The target was a bacterial BolA family transcriptional regulator.

Target sequence: MASKKLKQKIYDSLKSGYFSETTDLVDVSDGFDDLVHVVIVSRKFDGKLARERHNLIWSELTKQLSNEEWGHVSLSIGASPEDVKTL

Starting minibinder sequence: MSEKDEMLEEMEMIARAVEREFDEEVGRIMLRIVDELRENRDSVSEDELYVFLQFFLLFYFVYRIKNQ

Co-folded model of the target and the binder:
Amino acid sequence: MASKKLKQKIYDSLKSGYFSETTDLVDVSDGFDDLVHVVIVSRKFDGKLARERHNLIWSELTKQLSNEEWGHVSLSIGASPEDVKTL
Amino acid sequence: MSEKDEMLEEMEMIARAVEREFDEEVGRIMLRIVDELRENRDSVSEDELYVFLQFFLLFYFVYRIKNQ
């Protein structure tokens, strides 16, 4: 399990930074071993390709966190509100 | 451990989390999907497996927000 402090820091960094809209959803959960998964739902992903979404997320992660901290993020997903609605 | 094996283990972990925390029946179905992918790993590319992993994570997220 990843550290609760690390998960909270990742959440706070994303939600207070680029993905700070009140309608933005950020979920940080345990991955395998001590790794972390990140899900972000935001209109900022509307109409964007997967590569563009990846770049938006990782630009923010690398700005806010140390190499050791973001190195725990093994999987990240950017979804639009429409993507989630169709589930 | 190969990249495919790592992704399959992450998918299994997510499926078990769904089974134990949210919906036993759905979690079992997800575990069955992992078993099929594992048996057919030579026929499934890393890119295809990554798509399954992303779907598993997004699906788990939907359960998490429903239970908040």

All structures and outcomes here were computed predictions, and none was tested by experiment.

The first mutant, L57T with L58I, was predicted to be a worse binder than the starting design. In the binder's third helix, Leu57 had rested against the target's His37, Val39, Leu75 and Ile77, a largely nonpolar patch of strand residues, while Leu58 had reached the target's Leu87. The mutant could not be placed reliably on the target. Threonine and isoleucine both branch close to the backbone and favor helices less than leucine does, which may have mattered, but their effects could not be separated. The starting design remained the parent sequence.

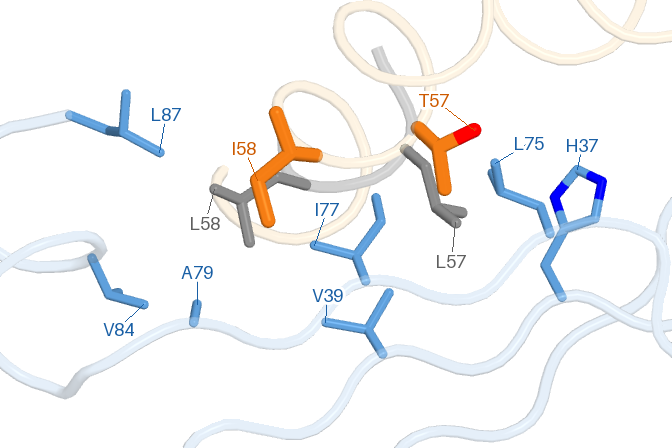
L57T and L58I near target His37, Val39, Leu75, Ile77 and Leu87, with old side chains in gray, new ones in orange and target residues in blue. Dashes in these pictures mark polar contacts in a single prediction; only those that persist from model to model count as bonds in the text.

The binder with L53V and L57F was a weaker predicted hit than the parent sequence. Both original leucines had touched the target's Leu75. The replacements kept the surface hydrophobic while changing its shape, so a poorer fit was plausible, though no dependable binding geometry emerged to show it. Neither mutation was kept.

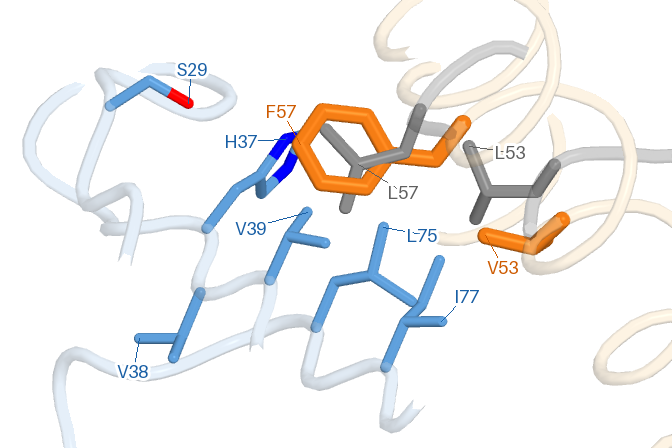
L53V and L57F beside target His37, Val39, Leu75 and Ile77.

When E10L and L57M were introduced, the modelled complex was far weaker, and the pair was dropped. Glu10, in the binder's first helix, had lain against the target's Phe32 and hydrogen-bonded to its His37 and Ser74. A leucine side chain cannot form those bonds. However, the mutant's placement was uncertain, and the flexible methionine could also have contributed.

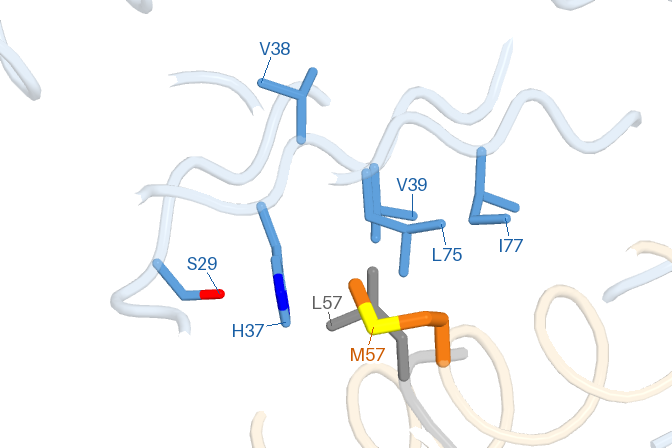
L57M with target His37, Val39, Leu75 and Ile77.

The combination of I14V and L57F was computed to be a worse binder. The binder's Phe57 met the same target residues as the leucine had, whereas the shorter Val14 lost isoleucine's contact with the target's His37. Elsewhere, binder Met13 reached target Phe32, and binder Tyr50 and Gln54 hydrogen-bonded to the backbone of target Ser76. These additions evidently did not compensate, and the parent sequence stood.

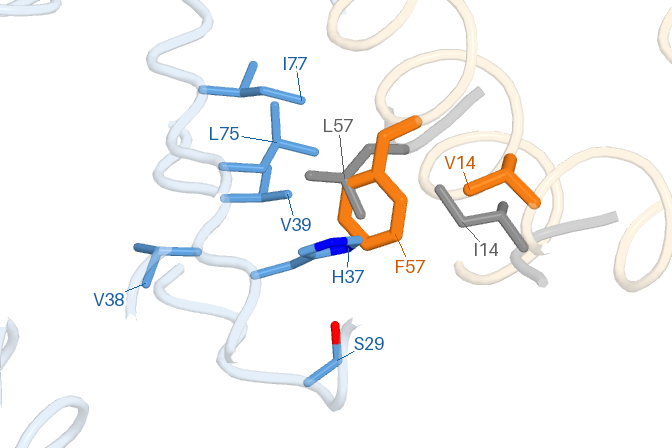
I14V and L57F, shown with target His37, Val39, Leu75 and Ile77.

The binder carrying Y50M and N67S was a stronger predicted hit than the parent sequence. Tyr50, in its third helix, had leaned on the target's Leu75, which Met50 only grazed. Binder position 67 had no lasting contact with the target before or after, while binder Met13 gained one with target Phe32. The contacts did not clearly explain the improvement, and neither mutation could be credited alone. Both were carried forward in the new parent sequence.

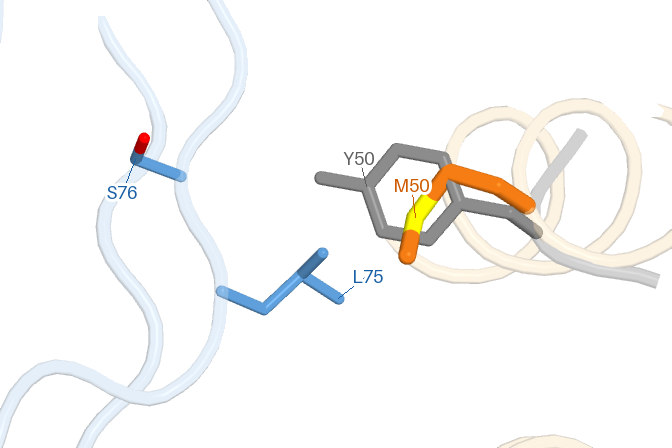
Y50M next to target Leu75 and Ser76.

With M13K introduced, the predicted complex was much weaker. The binder's Met13 had covered the target's Gly31 and Phe32, but lysine held no stable contact there. Binder Met1 and Glu6 now met Phe32, and binder Glu10 met Gly31. In this arrangement, a charged side chain seemed a poor substitute for methionine's nonpolar packing, and Met13 was retained.

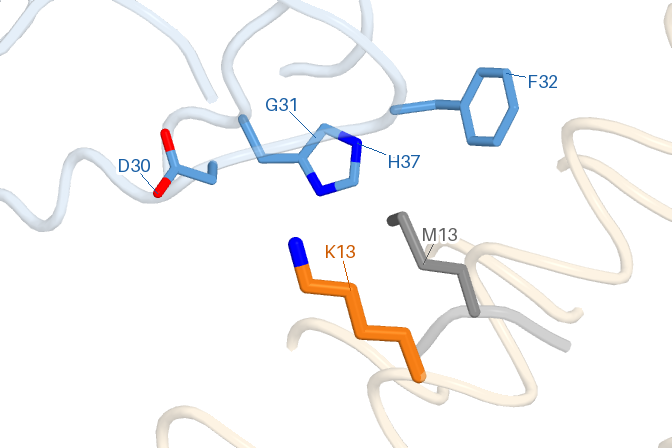
M13K near target Gly31 and Phe32.

The L57Y mutant was expected to be a worse binder and was set aside. Tyrosine touched the target's His37, Val39, Leu75 and Ile77, just as leucine had. Binder Lys66 gained a hydrogen bond to the backbone of target Leu87, but binder Met13 lost target Gly31. The larger ring found no additional partners and may have altered how the helices sat on the strands.

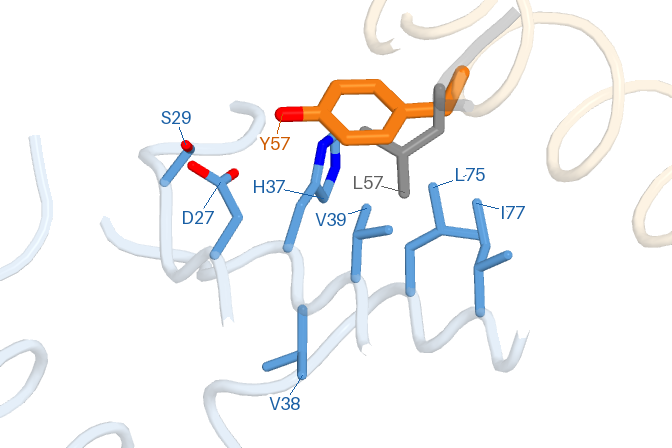
L57Y against target His37, Val39, Leu75 and Ile77.

The binder with E10Y and I14L was a far weaker hit than the parent sequence in the predictions. Its original Glu10 and Ile14 had both touched the target's His37, with the glutamate also hydrogen-bonding to that histidine and to target Ser74. Both mutations thus fell on one small site, but without a trustworthy model of the complex the loss could not be assigned to either. They were discarded.

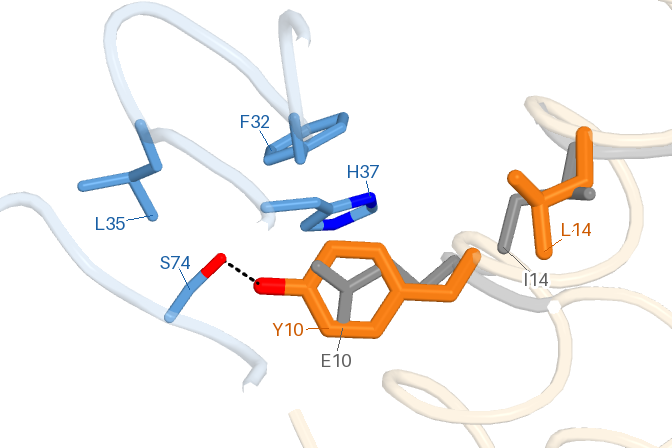
E10Y and I14L around target Phe32, His37 and Ser74.

When E10Y was introduced alone, the computed complex was again far weaker, with no well-defined placement. Replacing the binder's Glu10 was therefore enough to cause a large loss. Its carboxylate probably suited the target's His37 and Ser74 as a hydrogen-bond acceptor in a way that a bulky phenol could not, a reading also consistent with the earlier mutant containing E10L. Glu10 stayed.

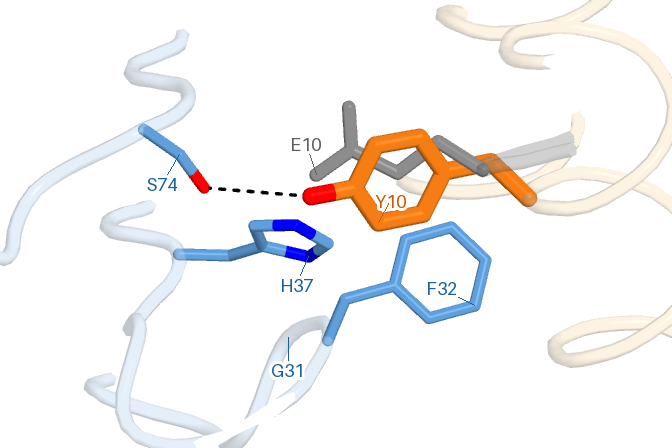
E10Y with target Gly31, Phe32, His37 and Ser74.

The F61W mutant was predicted to be a much worse binder. Phe61, in the binder's third helix, had sat on the target's Leu25, Asp27, Val39 and Val41. Tryptophan kept these and added target Val84. Binder Asp47 also gained a salt bridge to target Arg51, and binder Arg64 a hydrogen bond to target Ser29, while binder Met13 left target Gly31. These contacts did not account for so large a loss, though the indole may have been too bulky. Phe61 was kept.

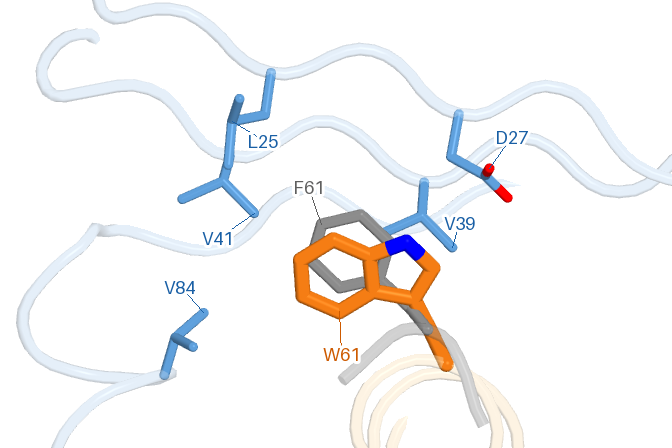
F61W among target Leu25, Asp27, Val39, Val41 and Val84.

The binder with M13N was modelled as a far weaker hit than the parent sequence and was not pursued. Like lysine, asparagine lost hold of the target's Gly31 and Phe32. Binder Met1 and Glu6 again met Phe32, and binder Glu10 hydrogen-bonded to its backbone. Similar results from a charged and a neutral polar residue suggested that, in this arrangement, the cost came from losing methionine's packing.

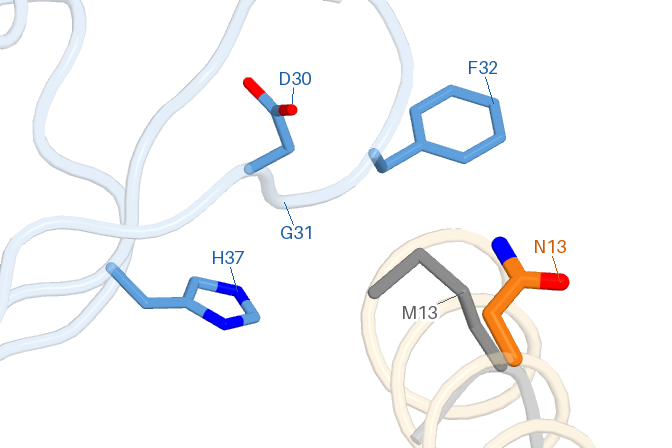
M13N beside target Gly31 and Phe32.

On introduction of L57N, the predicted complex was much weaker, and the binder had no reliable position. Asparagine is close to leucine in size, so it probably still occupied the space over the target's Val39, Leu75 and Ile77 while offering them a polar amide that is costly to bury. The parent sequence was unchanged.

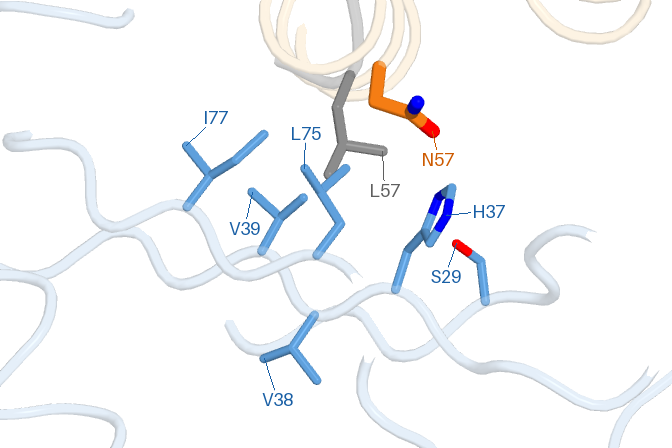
L57N over target His37, Val39, Leu75 and Ile77.

The L53D mutant was computed to be a worse binder and was rejected. Aspartate still touched the target's Leu75, presumably at the cost of placing a charge against a nonpolar side chain. Binder Leu57 also lost target Ile77, although binder Gln54 and Lys66 gained hydrogen bonds to the target backbone at Ser76 and Leu87, respectively.

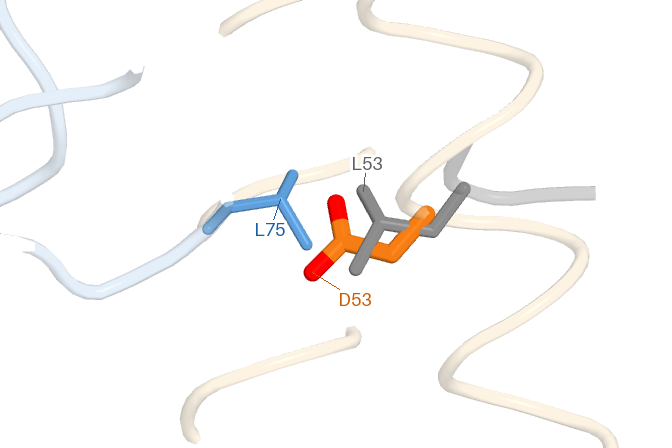
L53D next to target Leu75.

The binder with L57G was a far stronger predicted hit than the parent sequence. Where leucine had pressed on the target's His37, Val39, Leu75 and Ile77, glycine only brushed the last two, and the binder shifted on the target. Its Ile14 gained target Phe32 and Leu75, and its Glu10 now packed against target Ser74. In exchange, binder Met13 lost target Gly31, and binder Phe61 lost target Leu25 and Val41. Glycine usually destabilizes a helix, but removing the side chain may have allowed a better seating that leucine and the other replacements all obstructed. L57G joined the parent sequence.

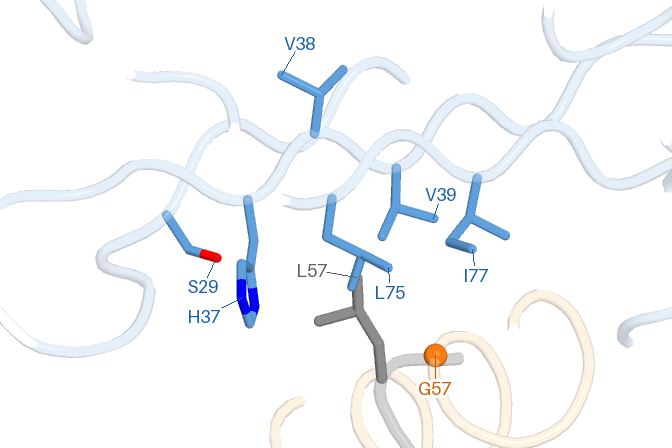
L57G facing target His37, Val39, Leu75 and Ile77.

When M13K was introduced into this new parent sequence, the predicted strength of the complex was about the same. The binder's Lys13 preserved methionine's contact with the target's Phe32 and added a salt bridge to target Asp33. The same mutation had been very costly earlier, so the shifted geometry probably let lysine use both its nonpolar stem and its charged tip. With no clear gain, it was not adopted.

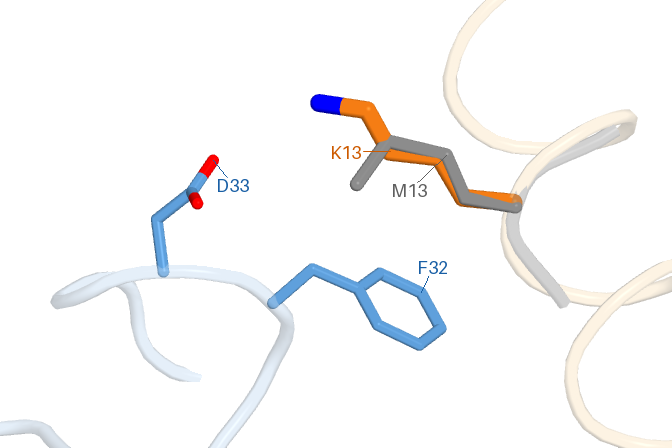
M13K with target Phe32 and Asp33.

F59I was predicted to be a roughly neutral change and was not kept. The binder's Phe59 had rested on the target's Leu87, which isoleucine scarcely reached. Binder Phe55 picked up a contact with that leucine, perhaps compensating, while binder Tyr60 lost target Phe32.

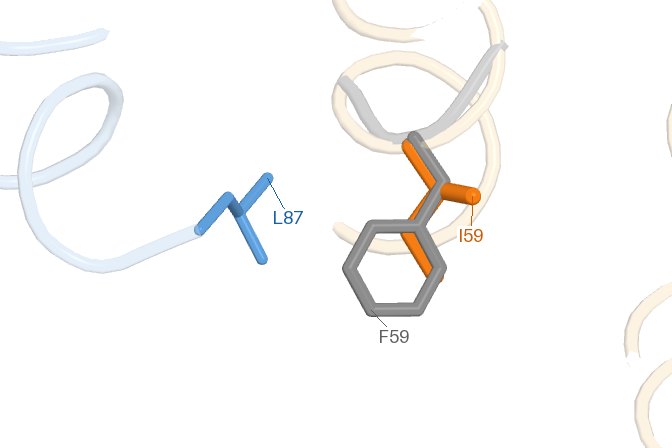
F59I near target Leu87.

The best design overall carried Y50M, L57G and N67S. It was predicted to bind far better than the starting design, with a confidently modelled interface.

Final sequence: MSEKDEMLEEMEMIARAVEREFDEEVGRIMLRIVDELRENRDSVSEDELMVFLQFFGLFYFVYRIKSQ

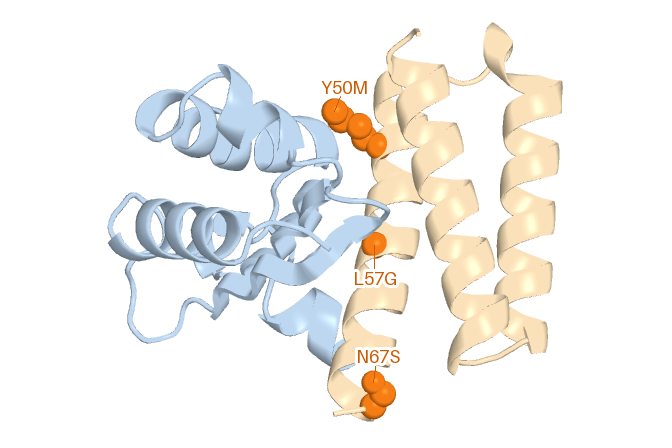
The whole final complex, with the target in pale blue, the binder in pale orange and the Y50M, L57G and N67S changes as orange spheres.

Overall, the predictions favored a binder that laid nonpolar side chains from its first and third helices across the target's strands, flanked by polar contacts. In the first helix they favored glutamate at position 10, hydrogen-bonded to the target's His37 and Ser74, with binder Met13, Ile14 and Ala17 gathered around target Phe32. In the third helix, the clearest preferences were for no side chain at 57, leucine over aspartate at 53 against target Leu75, and phenylalanine over tryptophan at 61 against target Asp27 and Val39.

Other contacts in the final model were not tested individually. Binder Met50 lay against target Ala50, Arg51 and His54, binder Gln54 against target Ile77, and binder Tyr60 against target Phe32 and His37. The binder's Leu58 and Val62 covered target Leu87. Salt bridges joined binder Glu46 and Asp47 to target Arg51, and binder Arg64 to target Asp27.

The predictions disfavored tyrosine at binder position 10, an aromatic ring or a polar amide at 57, a negative charge at 53 and extra bulk at 61. Position 59 tolerated isoleucine, whereas polar residues at 13 were costly except where lysine could keep the target's Phe32 and reach its Asp33.